Mutating a nanobody against the antitoxin HicB

The target is the bacterial antitoxin HicB: MLTYKDYIAKISFDEDENIFHGEIINLRDVITFQGSSVDELKKAFVESVDDYLNFCKTRNEKPDTPLNGFVSLQIPLDTQKKLYNAAKLSGKEFDEWAVDTLQKQAVV

The starting binder is a nanobody: QVQLVESGGGLVQAEGSLRLSCLVSGDVQIGATMGWYRQAPGKQREFVARILSNGKTGYADSVRGRFTISKDNSKKTLYLQMGSLQPEDTAVYYCRLRSRDVYWGQGTQVTVSS

This is the structural model for those sequences.
């Protein structure tokens, strides 16, 4: 898998076009690229990510980020205080307590 | 969802010209490859021409020098200018778009009489 600026690409062979096809994975926006050689494909990958980021910037839109195990949450202050107190009472570091708690609540 | 609608096919005499169009509608697709394929009766569908997202083009040997692929992003339209047409160019011509998924048009008939 190719990685650039935390974006990850899956590569496949397009038999109809006889060319390599790349797709950025774990992303809601659809971003693809192509190349006829390894070097072309790697260049196209980097360019497609940079083009996407520039496109988002010029539109004042936050670029979609792939799932990588990190999240950032804006939490109301009263709730934040309660969460920190709960972790403290449990005797766990906040990050450990929060991950454990979220895992228990995650129902598909 | 993406929809592709071809137009511009018809009957033309040998050495004539036609211009095919493919109107793209639906969801925005970043970095898609577009192209034309054709299928004559009793034969496999074959590659004719493609245009990559960066504008690079490619052609089958049988049409190189006679056909020109182009696109107009503002009109969301793919074109195939076909010149010096011969009876062996007779086929149903299909528009193809590849992004995450592959999309095909319904096809437009081109018939070249001798």
């Amino acid at each position: 898998m190719l990685t650039y600026k935390d974006y990850i690409a899956k590569i496949s062979f397009d038999e109809d076009e006889n060319i390599f096809h790349g797709e950025i994975i774990n992303l809601r926006d659809v971003i693809t690229f192509q190349g006829s050689s390894v070097d072309e494909l790697k260049k196209a990958f980097v360019e497609s990510v940079d083009d996407y980021l520039n496109f988002c910037k010029t539109r004042n839109e936050k670029p979609d980020t792939p799932l990588n195990g990190f999240v950032s949450l804006q939490i109301p202050l009263d709730t934040q205080k309660k969460l920190y107190n709960a972790a403290k009472l449990s005797g766990k570091e906040f990050d450990e307590w929060a991950v454990d708690t979220l895992q228990k609540q995650a129902v598909v | 969802q993406v929809q592709l609608v071809e137009s511009g096919g018809g009957l033309v005499q040998a050495e004539g010209s036609l211009r095919l169009s493919c109107l793209v509608s639906g969801d925005v697709q970043i970095g898609a490859t577009m192209g034309w394929y054709r299928q004559a009766p009793g034969k496999q569908r074959e590659f004719v021409a493609r245009i990559l997202s960066n504008g690079k083009t490619g052609y089958a040997d049988s049409v190189r020098g006679r056909f020109t692929i182009s696109k107009d992003n503002s009109k969301k339209t793919l074109y195939l200018q076909m010149g010096s047409l011969q009876p062996e160019d007779t086929a149903v011509y299909y528009c193809r778009l590849r992004s995450r998924d592959v999309y095909w048009g319904q096809g437009t008939q081109v018939t070249v009489s001798s």

The site centers on HicB's beta strands. It offers acidic side chains (Asp14, Asp16, Glu17, Glu23), nonpolar ones (Ile19, Val30) and hydrogen-bonding partners (His21, Thr32, Gln34). Residues are numbered sequentially along each chain, without an antibody scheme.

All structures and binding effects here are computed, and none has been measured. Each variant is compared with the template, the best design up to that point. Mutations are always in the nanobody.

1. Ile30 to Arg, in CDR1, leaves predicted affinity about the same. The backbone still hydrogen bonds to HicB's Thr32, and Arg adds a backbone bond to Val30 and packing against Phe55. The nanobody's Arg100, however, loses its bond to the target's Leu27 backbone. The template stays.

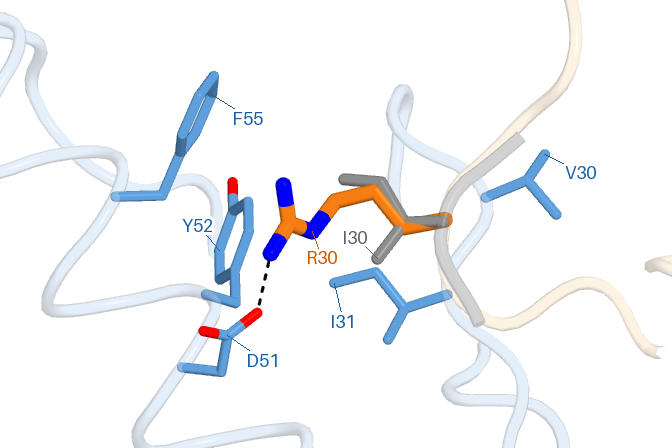
Ile30 to Arg near HicB's Val30, Ile31 and Phe55, with the old side chain gray, the new one orange and target residues blue. Each close-up shows one of several predicted models, with close polar atoms joined by dashes; a bond that most other predictions lack is treated as absent in the text.

2. Arg98 to Asn with Arg100 to Phe, both in CDR3, ranks worse. In the template, Arg98 forms a salt bridge with HicB's Asp14 and touches His21, while Arg100 pairs with Glu23. Neutral replacements cannot make those bridges, a plausible cause, though the variant has no reliable modelled pose.

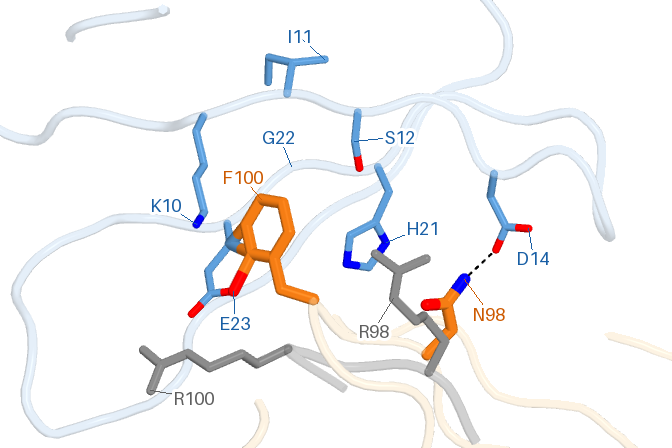
Arg98 to Asn and Arg100 to Phe, with the target's Asp14, His21 and Glu23.

3. With Ile30 to Val and Arg100 to Leu, predicted affinity is lower and the binding position uncertain. Ile30 binds through its backbone, which Val shares. Leu's inability to pair with HicB's Glu23 is the likelier problem, but the mutations are not separated.

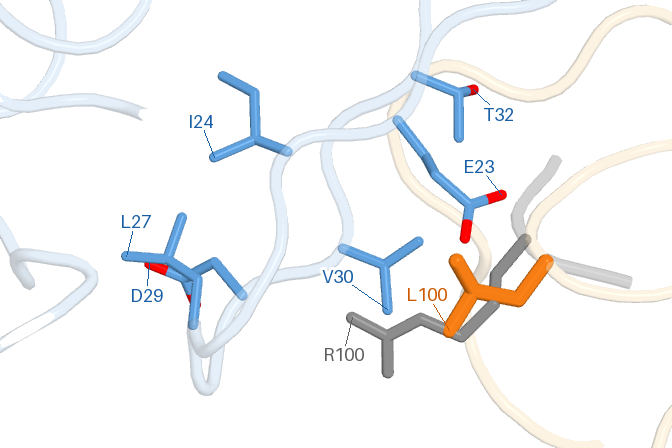
Arg100 to Leu beside the target's Glu23, Leu27 and Val30.

4. Gly31 to Thr in CDR1, with Leu52 to Val in CDR2, is predicted to be tolerated, without gain. The nanobody shifts. Gly31's bonds to HicB's Thr32 and Gln34 give way to one from Thr31 to the Val30 backbone, and residue 52 trades Ile19 for Phe33 while still touching Gln34. Gains and losses appear to cancel, and neither mutation is kept.

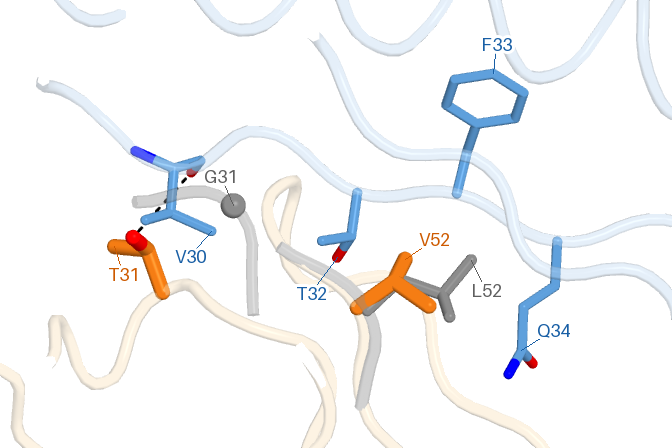
Gly31 to Thr and Leu52 to Val by the target's Val30, Thr32, Phe33 and Gln34, with the old binder laid onto the new pose.

5. Predicted affinity decreases for Arg98 to Gln with Arg100 to Tyr. Both can donate hydrogen bonds, yet no dependable pose emerges. Polarity alone seems a poor substitute for positive charge facing HicB's Asp14 and Glu23.

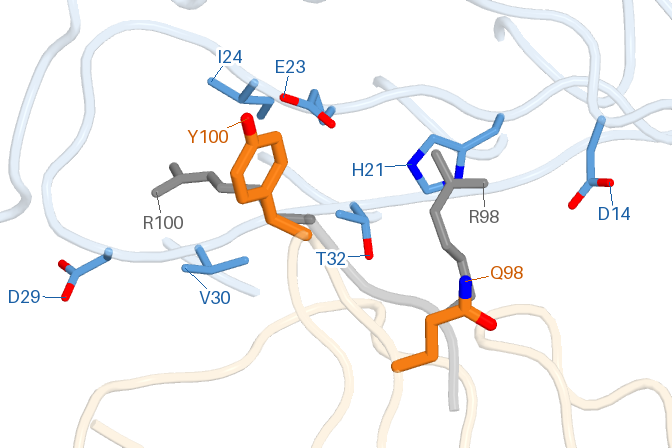
Arg98 to Gln and Arg100 to Tyr near the target's Asp14, His21 and Glu23.

6. Thr33 to Tyr, in CDR1, ranks level with the template. Thr hydrogen bonds to HicB's Gln34, whereas Tyr packs against Gln34 and Glu17 and bonds to Asp14. A large side chain fits, apparently as an even trade, so Thr stays.

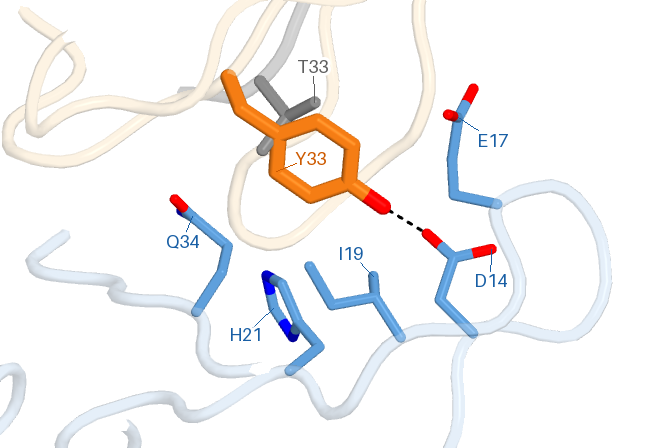
Thr33 to Tyr among the target's Asp14, Glu17 and Gln34.

7. Combining Arg96 to Gln and Arg100 to Lys, in CDR3, is predicted to destabilize the complex. Arg96 forms salt bridges with HicB's Asp14, Asp16 and Glu17, which Gln cannot do. Lys keeps the charge at 100, so suspicion falls on 96, but the pose is too uncertain to confirm it.

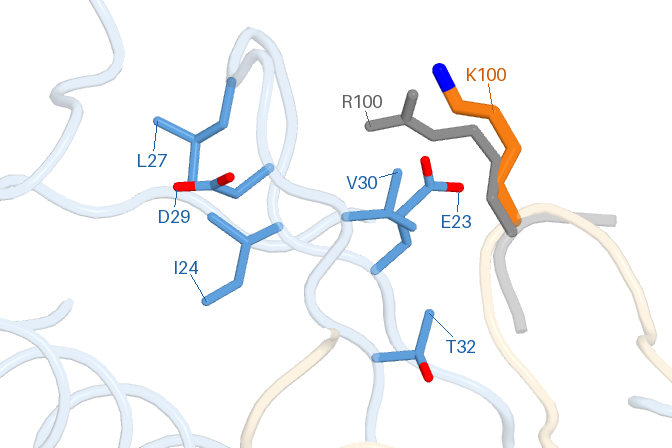
Arg100 to Lys near the target's Glu23 and Val30.

8. Arg50 to Ile in CDR2, with Ser99 to Thr in CDR3, ranks worse. Ile gives up Arg's salt bridge and hydrogen bond with HicB's Glu17. Thr adds a branch where Ser99's backbone bonds to His21. Without a trustworthy pose, either could be responsible.

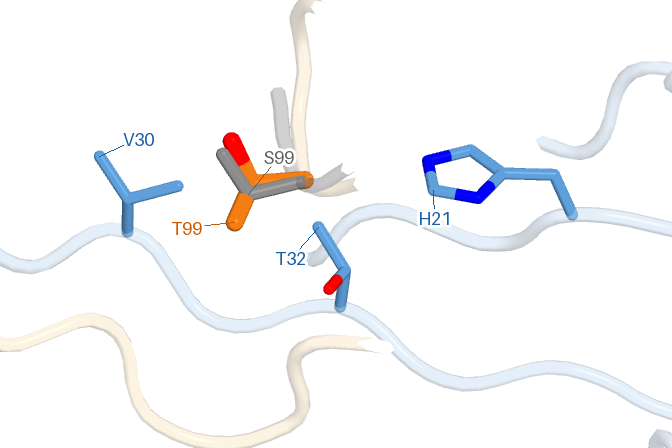
Ser99 to Thr with the target's His21, Val30 and Thr32.

9. Arg50 to Tyr plus Arg98 to Asn is predicted to be damaging, and the model cannot place the nanobody with confidence. These arginines pair with HicB's Glu17 and Asp14, respectively, so removing both may leave the acidic patch short of partners.

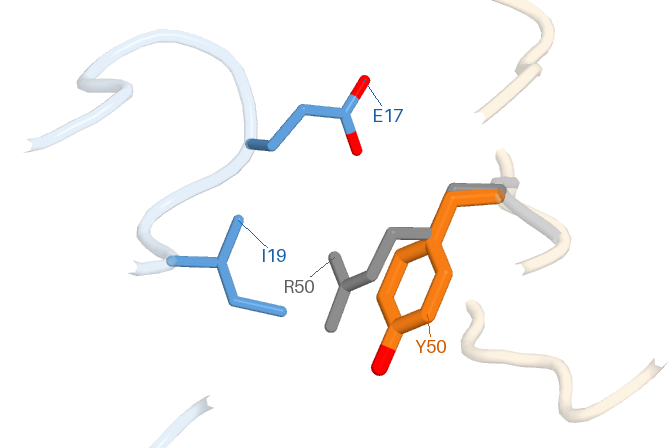
Arg50 to Tyr by the target's Glu17 and Ile19, with the variant laid onto the template's pose.

10. For Gly31 to Pro with Ser99 to Asp, predicted affinity is lower. Gly31's backbone bonds to HicB's Thr32 and Gln34, while Pro is rigid and lacks a backbone NH. Asp brings negative charge toward an acidic surface. Both are plausible liabilities, though no clear pose supports either.

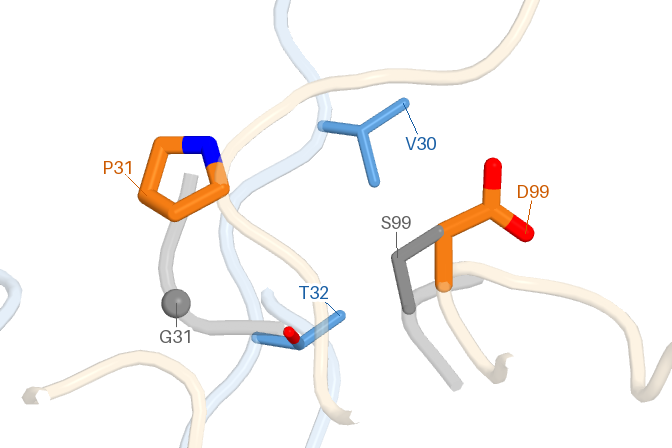
Gly31 to Pro and Ser99 to Asp near the target's Val30 and Thr32.

11. Arg96 to Met together with Arg98 to Thr ranks worse, again with an unresolved pose. This removes CDR3's salt bridges to HicB's Asp14, Asp16 and Glu17. Met has much of Arg's length, but probably cannot make up for the missing charge.

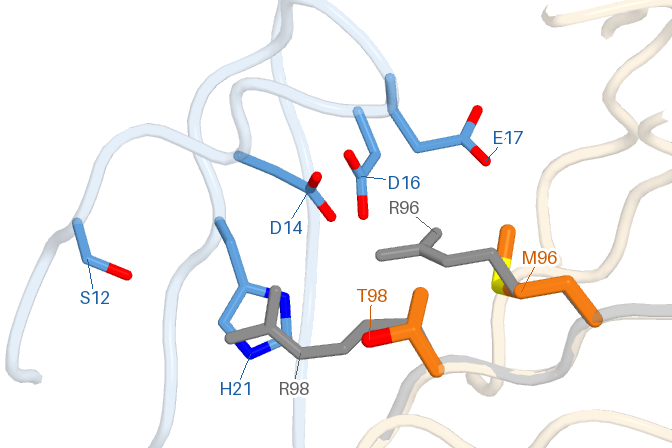
Arg96 to Met and Arg98 to Thr by the target's Asp14, Asp16, Glu17 and His21, with the variant laid onto the template's pose.

12. With Arg50 to His and Leu52 to Gln, predicted affinity increases. His gives up the salt bridge to HicB's Glu17 but packs against both Glu17 and Ile19, and Gln keeps Leu's contacts with Ile19 and Gln34. The nanobody's framework Phe47 now touches Glu17, while Arg96 loses its bridge to Asp16. Closer packing may outweigh the lost bridges, though neither mutation can be credited alone. This becomes the template.

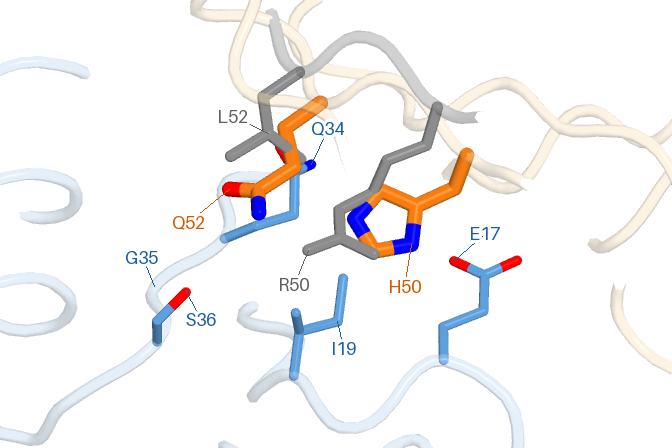
Arg50 to His and Leu52 to Gln with the target's Glu17, Ile19, Gln34 and Ser36.

13. Ala32 to His in CDR1, with Ser53 to Thr in CDR2, makes little difference to predicted affinity. Ala only grazes HicB, whereas His packs against Val30 and Thr32 and bonds to the latter. Thr53 preserves Ser's bonds to Gln34. But nanobody residues 30 and 31 lose their backbone bonds to Thr32, perhaps offsetting the gain. The template is unchanged.

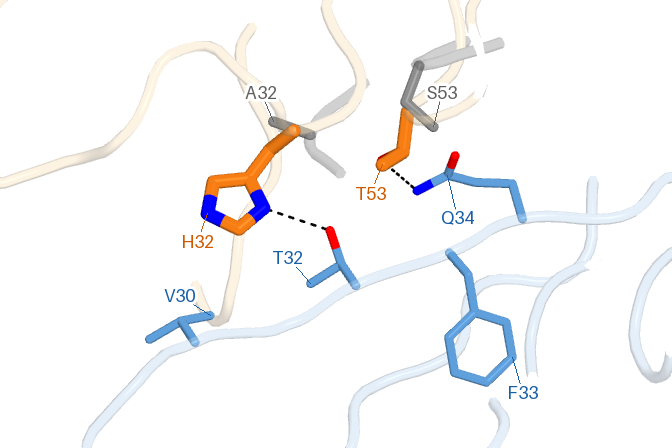
Ala32 to His and Ser53 to Thr beside the target's Val30, Thr32 and Gln34.

14. Ile30 to Arg, now on the newer template, ranks about the same. Arg keeps the backbone bonds to HicB's Thr32, packs against Ile31 and Phe55 and forms a salt bridge with Asp51, while the nanobody's Arg100 again lets go of Leu27. The extra contacts bring no clear benefit, and Ile stays.

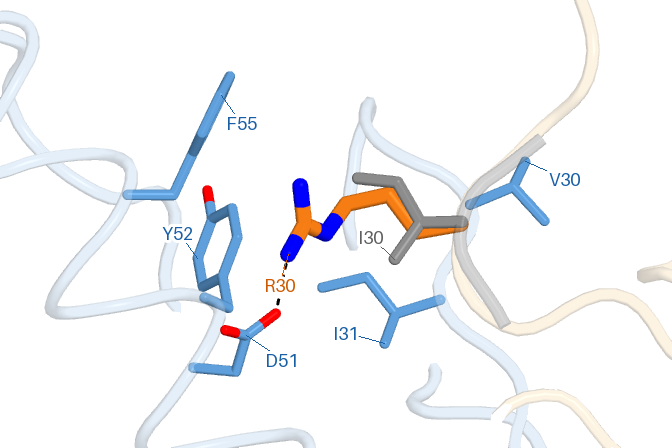
Ile30 to Arg with the target's Ile31, Asp51 and Phe55.

15. Gly31 to Leu, with Lys56 to Trp in CDR2, is predicted to destabilize the complex severely. No credible pose remains. Trp forfeits Lys56's salt bridge with HicB's Glu40, and Leu may crowd Thr32. Even the smaller Thr at 31 came with a shifted pose, but the blame here cannot be divided.

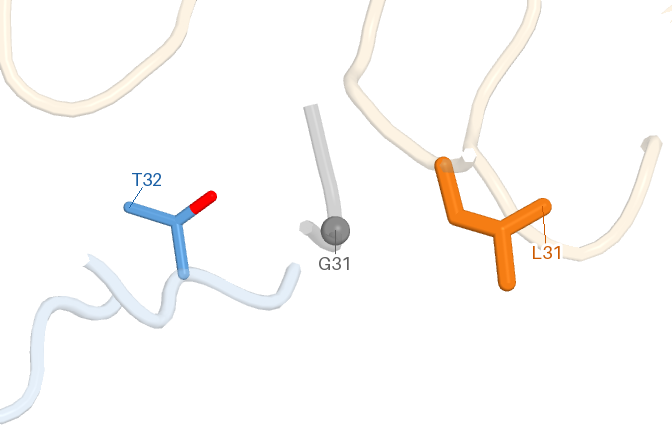
Gly31 to Leu at the target's Thr32, with the variant laid onto the template's pose.

16. Arg96 to Lys is predicted to be advantageous. Both side chains form salt bridges with HicB's Asp14 and Glu17, so the contacts do not explain the gain. Lys does keep the charge that Gln and Met lacked, and its compact tip may fit better. It joins the template.

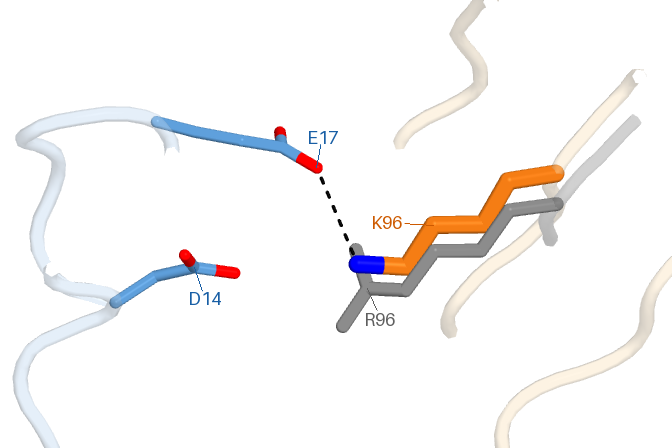
Arg96 to Lys with the target's Asp14 and Glu17.

17. Predicted affinity is higher with Ile30 to Arg and Thr33 to Arg. Arg30 keeps the backbone bonds to HicB's Thr32 and adds packing against Phe55. Arg33 trades Thr's hydrogen bond to Gln34 for salt bridges with Asp14 and Glu17, and rests against Ile19 and Gln34. The nanobody's Arg98 leaves Asp14 and Ser12 and bonds to His21. Since Arg30 alone was neutral earlier, Arg33 is the likelier contributor, though it is never tried alone. Both are kept.

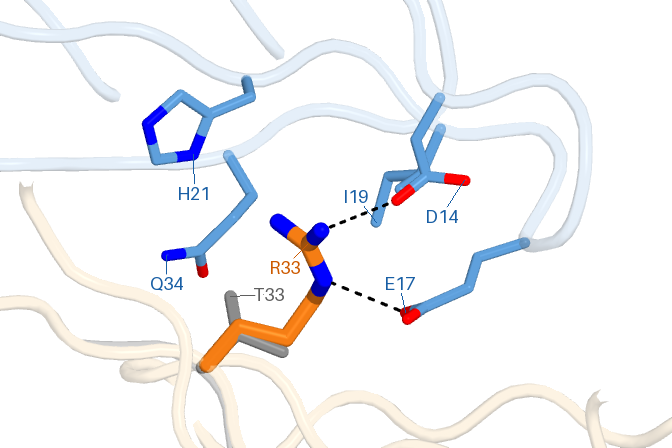
Thr33 to Arg among the target's Asp14, Glu17, Ile19 and Gln34.

The best design carries Ile30 to Arg, Thr33 to Arg, Arg50 to His, Leu52 to Gln and Arg96 to Lys. It ranks far better than the start, with a confidently modelled interface.

Its sequence is: QVQLVESGGGLVQAEGSLRLSCLVSGDVQRGARMGWYRQAPGKQREFVAHIQSNGKTGYADSVRGRFTISKDNSKKTLYLQMGSLQPEDTAVYYCKLRSRDVYWGQGTQVTVSS

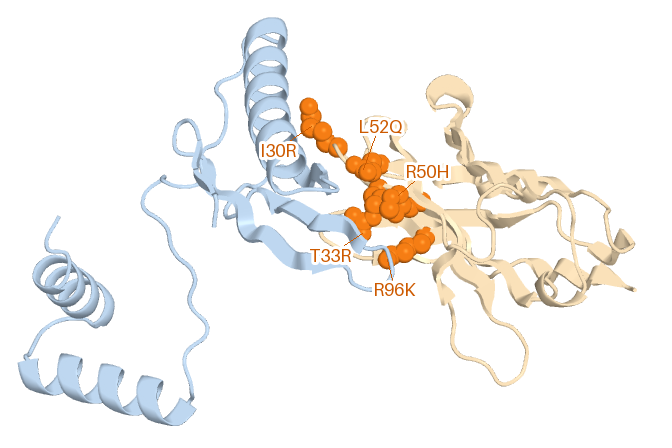
The final complex, with HicB pale blue, the nanobody pale orange and side chains that differ from the start as orange spheres.

Above all, the predictions favor positive charge facing HicB's acids: Arg33 and Lys96 at Asp14 and Glu17, Arg100 at Glu23, and Lys56 at Glu40. Arg98 lies against the target's His21. Charge is not needed everywhere, as His50 and Gln52 are favored together, combining packing on HicB's Ile19 with hydrogen bonds to Glu17 and Ser36 in the final model.

Backbone hydrogen bonds supply the other anchor, from the nanobody's residue 30 and Gly31 to HicB's Thr32, from Gly31 and Ser53 to Gln34, and from Ser99 to His21. Position 30 accepts Ile or Arg, while Gly at 31 and Ser at 99 look safest.

The predictions discourage neutral residues at 56, 96, 98 and 100, Pro or Leu at 31, and Asp at 99, although all these warnings come from paired mutations.